# Side-chain replacements in a minibinder against a SnoaL-like protein

The target was a SnoaL-like domain-containing protein from Alteromonadaceae: MTVLDRFSTMYADICQITLDDLAYIYASNVTFVDPITTHHGLDDVQKYFANLLEQAERCQFDISMIAPVSSNSVTHIVNWTMNLKLKQSDKLITVDGNTQLTVKDDIIVYHKDYYDLGEMVYEHIPLLGFFVKKIKKRLAK

The starting design was a 65-residue minibinder: SEAADRAEYRRLVREFEAYLAERGQTPDDPGDPDGEEKLTAEEIRMFRRELRFADKYGPDFALNN

Predicted structure:
């Protein structure tokens, strides 16, 4: 079972993991990046996931592709759709995204998520989010 | 209290949704491609009410409604 198999299993249902499972996926010195911030080291990643597990009712990633790439640094590209339900909200958040991974010695040493930060966060603020979406519609005409 | 303020914030959200409904809009579909898209005085007043909660509790207050 490769790290990519363990990654896929974990992300299929994040709410079913334990934080110790992350040590079998991410190196102790992993760099984990998303549009919000950068996490340095496994301890920071575990804190990030602990906060997510506290807040999420459901967090599931439908992975459509994992492709190897020819690069010295990025080894794989992952395409996914996230379905997130927070405990304190009646909203279902669905966001498409992409992850760049660096796998070395069957462990992830670099993880970078690419997704629309507006769709993940800003569009869900009730009044402000309405205006963000209004701007998007205006620009799309 | 924070609980009372969250209840009042949820009321603000319902007021905004009702306002949009009168204009043929919803929070998830803001566009009338042929309509005027400038902010009304009422929209500005409601947005200022949302900002007061963000000022008091932090900018992410609304994400946990």
């Amino acid at each position: 079972m490769t790290v990519l198999d363990r990654f896929s299993t974990m992300y299929a249902d994040i709410c079913q993991i334990t934080l110790d499972d992350l040590a079998y996926i991410y190196a102790s010195n992993v760099t984990f990046v998303d549009p919000i911030t950068t996490h340095h080291g496994l301890d920071d990643v575990q804190k990030y996931f602990a906060n997510l597990l506290e807040q999420a009712e459901r967090c599931q990633f439908d992975i459509s592709m994992i492709a190897p790439v020819s690069s010295n640094s990025v080894t794989h590209i992952v395409n996914w759709t996230m379905n997130l339900k927070l405990k304190q909200s009646d909203k279902l958040i669905t966001v498409d995204g992409n992850t760049q991974l660096t796998v070395k010695d069957d462990i992830i040493v670099y993880h970078k998520d690419y997704y629309d930060l507006g769709e993940m966060v800003y569009e869900h603020i009730p009044l402000l989010g309405f205006f963000v979406k209004k701007i998007k519609k205006r620009l799309a005409k | 209290s924070e609980a009372a303020d969250r209840a009042e914030y949820r009321r603000l959200v319902r007021e905004f949704e009702a306002y949009l409904a009168e204009r043929g809009q919803t929070p998830d579909d803001p566009g009338d491609p042929d309509g005027e898209e400038k902010l009304t005085a009422e929209e500005i007043r409601m947005f200022r009410r949302e900002l007061r909660f963000a000022d008091k509790y932090g900018p992410d207050f609304a994400l946990n409604n």

The site was a mostly helical stretch near the end of the target sequence. Target residues Ile125, Pro126, Leu127, Leu128, Phe130, Phe131 and Ile135 offered hydrophobic surface, while Lys133, Lys134, Lys137, Arg138 and Lys141 supplied positive charge.

All structures and binding effects here were computed, with nothing measured in an experiment. Each trial edited the best binder so far, called the parent, and was compared with it.

## Trial 1: Asn65 to Gly

Asn65, the binder's last residue, only grazed target Gln88 and Pro126. With glycine there, predicted binding was about the same, and the parent was kept. Gly65 made no steady contact, which suggested that the asparagine had contributed little.

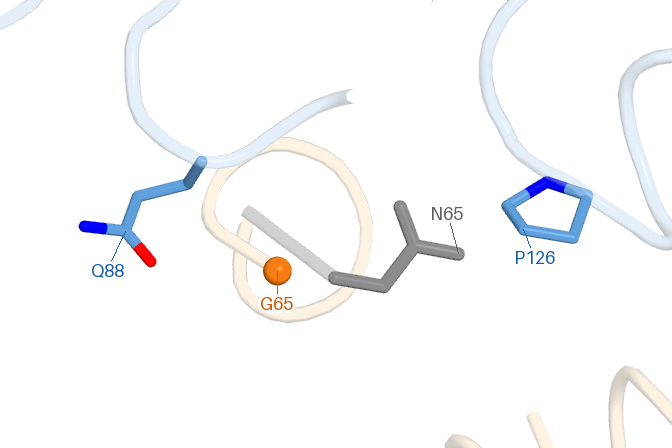
Asn65 to Gly, with the old side chain in gray, the new residue in orange, and target Gln88 and Pro126 in blue. Each close-up shows one of several predicted models, with close polar atoms joined by dashes; some don't hold up in repeat predictions, and the text doesn't count them.

## Trial 2: Leu63 to Gln

In the binder's third helix, Leu63 rested against target His124 and Ile125. The replacement left predicted binding essentially unchanged and was not kept. Gln63 lay against target Leu86 instead, so the new contact may have offset the old ones, or neither mattered much.

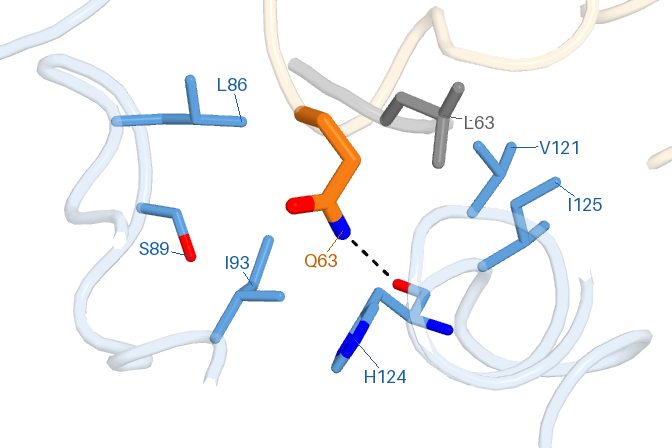
Leu63 to Gln, among target Leu86, Val121, His124 and Ile125.

## Trial 3: Leu39 to Phe and Glu50 to Ile

The binder's loop residue Leu39 touched target Phe131. Glu50, in its second helix, hydrogen-bonded to the backbone of target Leu127 and Leu128 and leaned on Leu127.

Predicted binding was weaker, and the pair was dropped. The variant could not be placed reliably on the target. Isoleucine's side chain cannot form hydrogen bonds, which made it a plausible cause, but this trial did not separate the replacements.

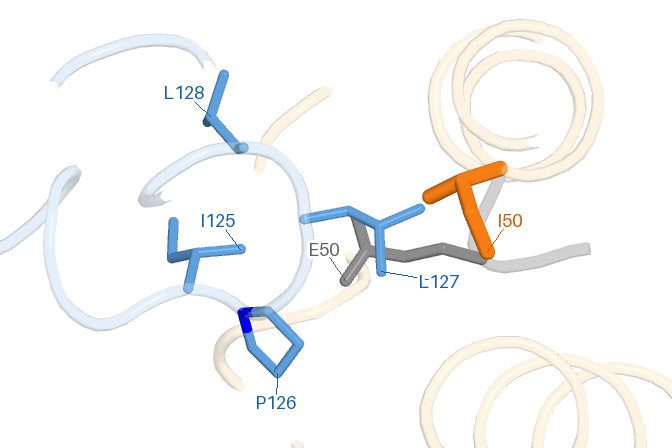
Glu50 to Ile, beside target Ile125, Pro126, Leu127 and Leu128.

## Trial 4: Asp28 to Asn and Asn65 to Leu

Asp28, in the binder's long loop, formed a salt bridge with target Lys133, while binder Asn65 brushed target Gln88 and Pro126. Predicted binding held level, so the parent stayed. Asn28 hydrogen-bonded to the same lysine, perhaps standing in for the salt bridge, and Leu65 hardly reached target Gln88.

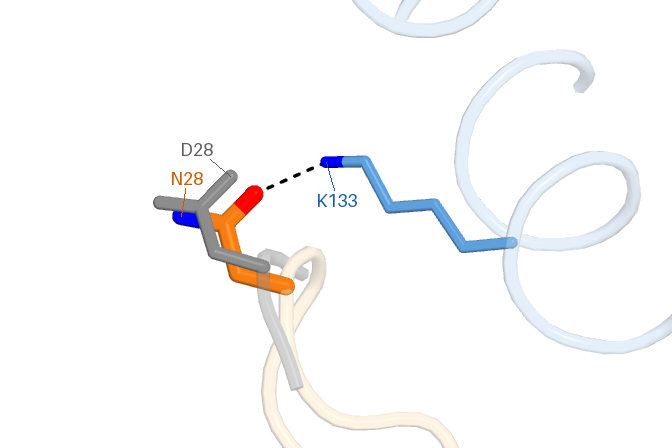
Asp28 to Asn, next to target Lys133.

## Trial 5: Phe16 to Val and Asp28 to Glu

From the binder's first helix, Phe16 nestled against target Leu127, Phe130 and Phe131. Binder Asp28 paired with target Lys133.

Together the replacements weakened predicted binding and were set aside, with no dependable model of the complex. Glutamate preserves the negative charge, whereas valine is much smaller than phenylalanine. The lost ring was therefore the likelier cause, though it was not isolated here.

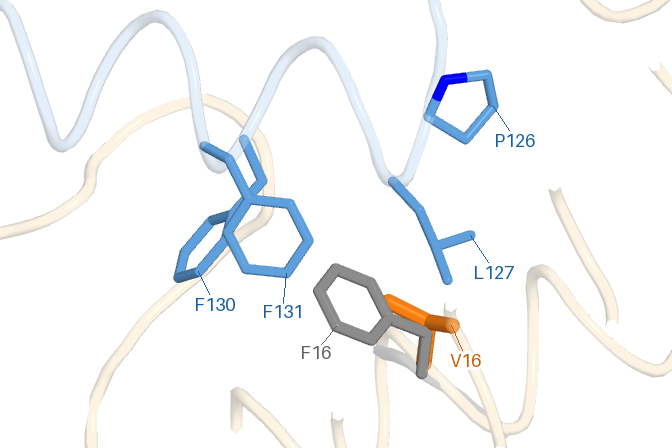
Phe16 to Val, laid onto the parent's pose beside target Pro126, Leu127, Phe130 and Phe131.

## Trial 6: Leu63 to Met

Binder Leu63, which contacted target His124 and Ile125, became the more flexible methionine. This made no real difference to predicted binding and was not adopted. Met63 settled against target Val121. As with glutamine, the position seemed able to change partners at little cost.

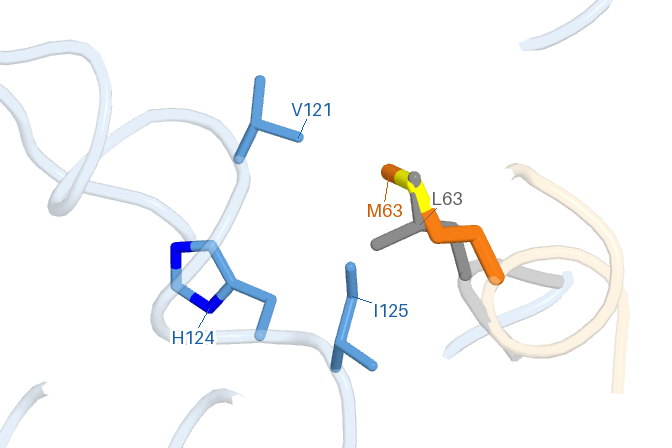
Leu63 to Met, near target Val121, His124 and Ile125.

## Trial 7: Glu50 to Val

Binder Glu50, hydrogen-bonded to the backbone of target Leu127 and Leu128, was now replaced alone. The result was weaker predicted binding, and the parent remained.

No trustworthy bound arrangement emerged. Backbone NH groups at the start of a helix often lack partners, and a carboxylate suits them well. Neither valine nor isoleucine can play that role, which could explain both this result and trial 3.

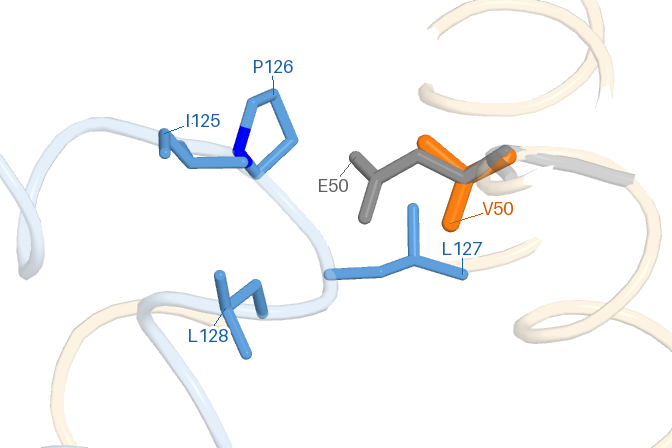
Glu50 to Val, overlaid on the parent's pose with target Ile125, Pro126, Leu127 and Leu128.

## Trial 8: Phe16 to Asn

The ring of binder Phe16 lay among target Leu127, Phe130 and Phe131. With asparagine in its place, predicted binding was far weaker, and the variant was discarded. Its position on the target was uncertain, but a small polar amide probably could not cover the hydrophobic surface that the large ring had.

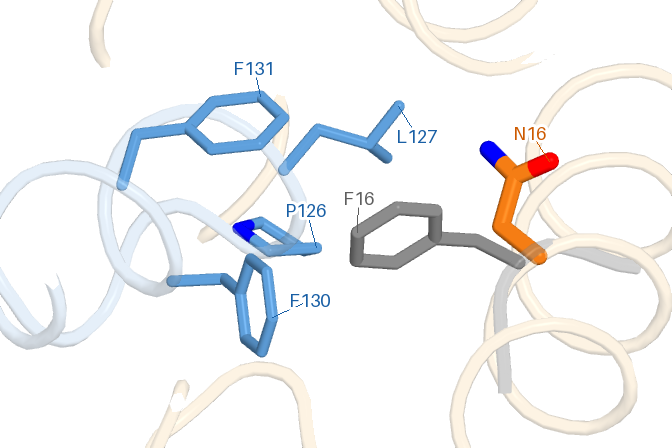
Phe16 to Asn, superimposed on the parent's pose near target Pro126, Leu127, Phe130 and Phe131.

## Trial 9: Leu39 to Asn

Leu39 linked the binder's long loop to target Phe131. Predicted binding became much weaker with asparagine, so leucine stayed. The complex was too uncertain for new contacts to be read. Because the two side chains are similar in size, the loss of hydrophobic character beside an aromatic ring was the likely problem.

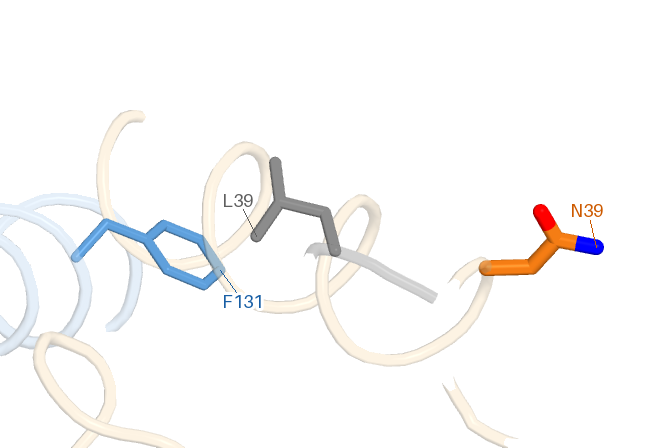
Leu39 to Asn, laid onto the parent's pose next to target Phe131.

## Trial 10: Asp28 to Lys

This replacement reversed the charge of binder Asp28, the salt-bridge partner of target Lys133. Predicted binding scarcely moved, and the parent was retained. Lys28 made only glancing contact with that lysine. The bridge was apparently dispensable, as often happens where water competes for charged groups.

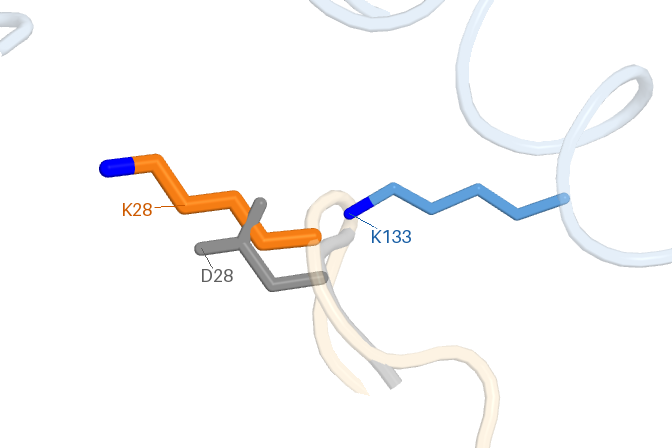
Asp28 to Lys, beside target Lys133.

## Trial 11: Asn64 to Gly

At the end of the binder's third helix, Asn64 just reached target Gln88. Glycine gave comparable predicted binding and was not carried forward. The same faint contact persisted without a side chain, suggesting that the amide had added little.

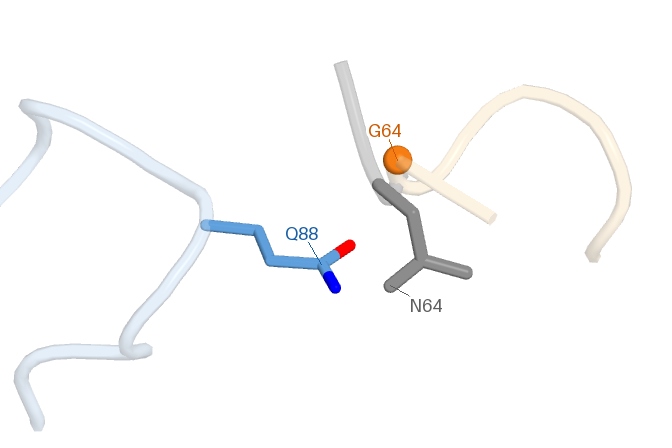
Asn64 to Gly, near target Gln88.

## Trial 12: Pro27 to Leu

Pro27, in the binder's long loop, made a backbone hydrogen bond to target Lys133. Predicted binding was stronger with leucine, and this variant became the parent.

Leu27 kept the hydrogen bond and also packed against target Pro126. Nearby, binder Gln25 gained contact with target Phe130. The longer side chain probably helped by covering more hydrophobic surface, and removing proline's constraint may also have let the loop adjust.

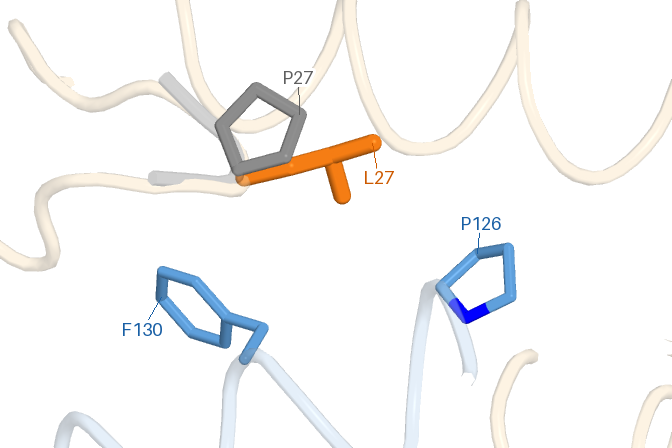
Pro27 to Leu, with target Pro126 and Phe130.

## Trial 13: Phe16 to Leu

In the new parent, Phe16 still sat against target Leu127, Phe130 and Phe131. Leucine made predicted binding far weaker and was rejected. No reliable placement was found for the variant. Since leucine is also hydrophobic, this spot appeared to need the size or flat shape of the aromatic ring.

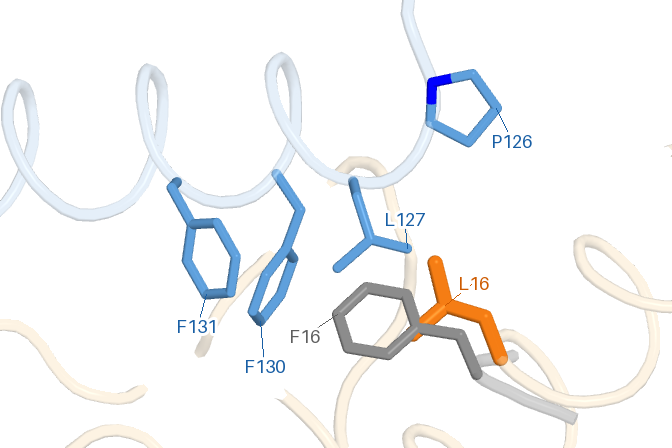
Phe16 to Leu, among target Pro126, Leu127, Phe130 and Phe131.

## Trial 14: Pro59 to Gln

Pro59, in the loop before the binder's third helix, only skimmed target Ile125. Much weaker predicted binding followed, and proline was retained. The variant had no well-defined bound position, and so faint an original contact did not explain the loss. Proline's rigidity may have helped hold the binder in shape.

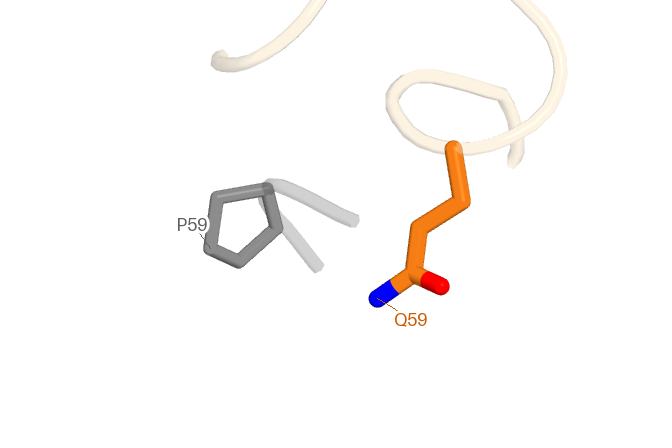
Pro59 to Gln, overlaid on the parent's pose, with no target residue close enough to draw.

## Trial 15: Phe47 to Leu

Phe47 projected from the binder's second helix onto target Leu128 and Phe131. The replacement strengthened predicted binding and joined Leu27 in the parent.

Leu47 kept those contacts and added target Leu127, while binder Glu50 gained contact with target Ile125. A smaller, branched side chain may have let the helix seat more snugly. The same exchange had been costly at binder position 16, a reminder that a side chain's value depends on the space around it.

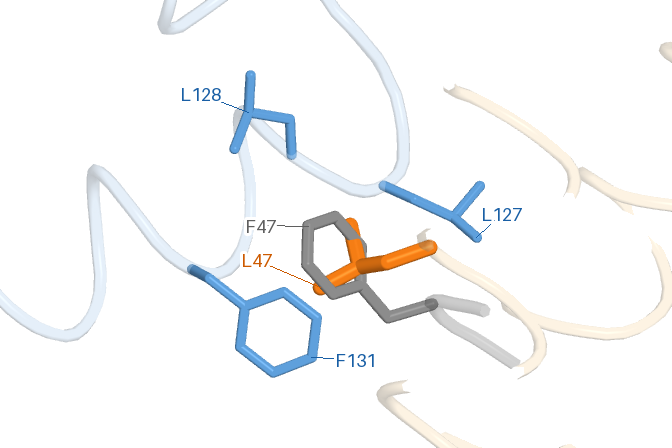
Phe47 to Leu, against target Leu127, Leu128 and Phe131.

## Trial 16: Ala62 to Ser

Ala62, in the binder's third helix, lightly touched target Ile125 and Pro126. Predicted binding stayed where it was, and so did the parent. Ser62 rested on target Ile125, and binder Pro33 gained contact with target Arg138, but these additions evidently brought no net benefit.

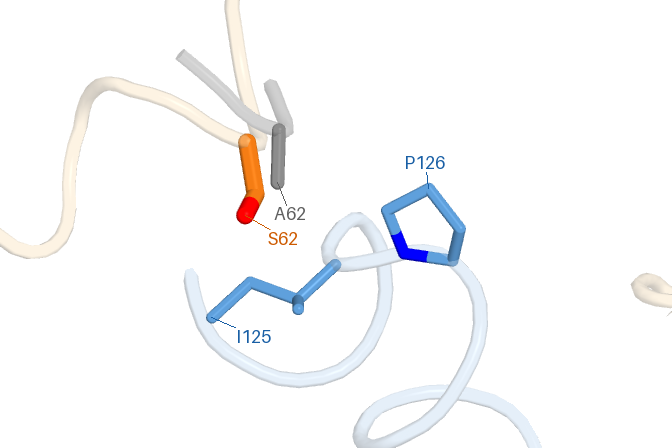
Ala62 to Ser, beside target Ile125 and Pro126.

## Trial 17: Asp34 to Glu

The binder's loop residue Asp34 was only just in reach of target Lys141. Lengthening it left predicted binding much as before, and the change was not kept. Glu34 formed a salt bridge with that lysine, but the cost of ordering flexible side chains and displacing water may have cancelled the attraction.

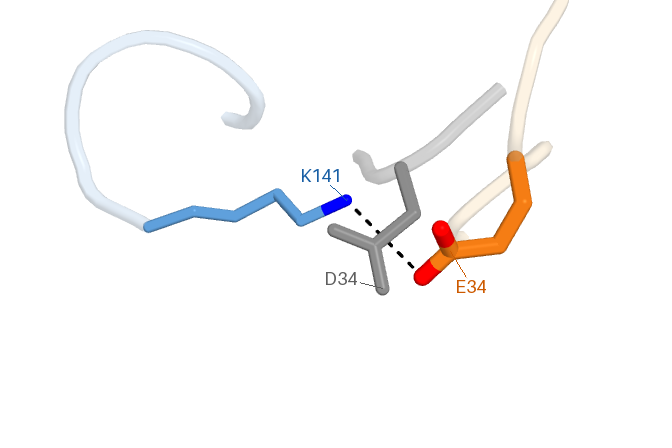
Asp34 to Glu, next to target Lys141.

## Trial 18: Lys38 to Leu and Leu39 to Phe

In the binder's long loop, Lys38 had no lasting contact with the target, while Leu39 touched target Phe131. The pair gave stronger predicted binding, and both replacements were carried forward.

Leu38 lay against target Lys134 and Arg138 and made a backbone hydrogen bond to the former. Phe39 reached target Phe131, Lys134 and Ile135. Binder Pro33 also gained contact with target Lys134 and Arg138, and binder Glu43 formed a salt bridge with that lysine. In exchange, binder Phe16, Gln25 and Glu50 lost touch with target Phe131, Phe130 and Ile125, respectively.

Lysine and arginine have long hydrocarbon stems, and covering these probably helped, though neither replacement could be credited alone. Phe39 had also appeared in trial 3, which pointed further toward the loss of binder Glu50 as the trouble there.

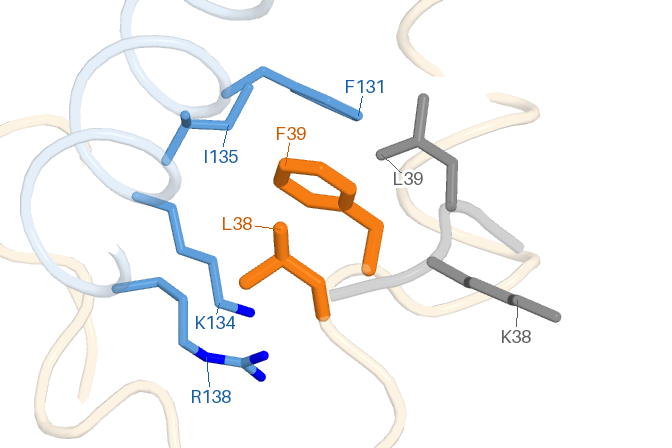
Lys38 to Leu and Leu39 to Phe, with target Phe131, Lys134, Ile135 and Arg138.

## The final design: Pro27 to Leu, Lys38 to Leu, Leu39 to Phe and Phe47 to Leu

The best design overall carried these four replacements: SEAADRAEYRRLVREFEAYLAERGQTLDDPGDPDGEELFTAEEIRMLRRELRFADKYGPDFALNN

Its predicted binding was far stronger than that of the starting design, and its interface was modelled with confidence.

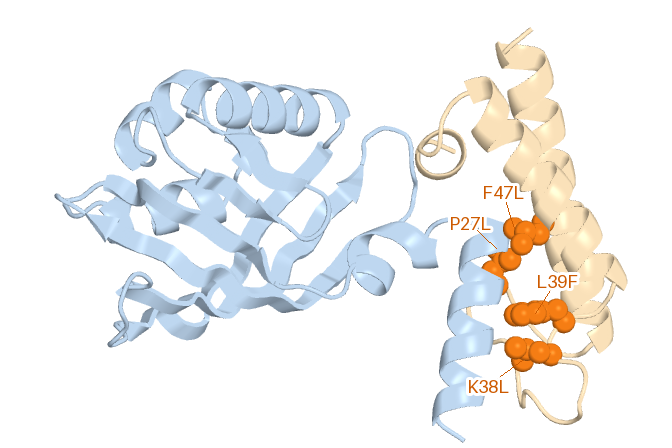
The whole final complex, with the target in pale blue, the binder in pale orange, and side chains that differ from the start as orange spheres.

## What this target wants from a binder

The predictions favored closely fitted hydrophobic side chains around target Leu127, Leu128, Phe130 and Phe131. On the binder, that meant phenylalanine at 16, leucine over phenylalanine at 47, and a large nonpolar residue at 39. They also favored glutamate at 50, where it could hydrogen-bond to the target backbone, and leucine at 27, beside target Pro126. Binder Tyr9, Leu12, Val13 and Leu20 covered the same hydrophobic stretch but were never varied.

Along the target's positively charged stretch, the predictions rewarded nonpolar packing from binder Leu38 and Phe39, introduced together. Removing a salt bridge at binder position 28 or adding one at 34 made little difference, and positions 62 to 65 tolerated every replacement tried.

The changes to avoid, according to the predictions, were shrinking binder Phe16, putting a small polar residue at 39, exchanging Glu50 for a branched hydrophobic residue, and giving up Pro59, even though it hardly met the target.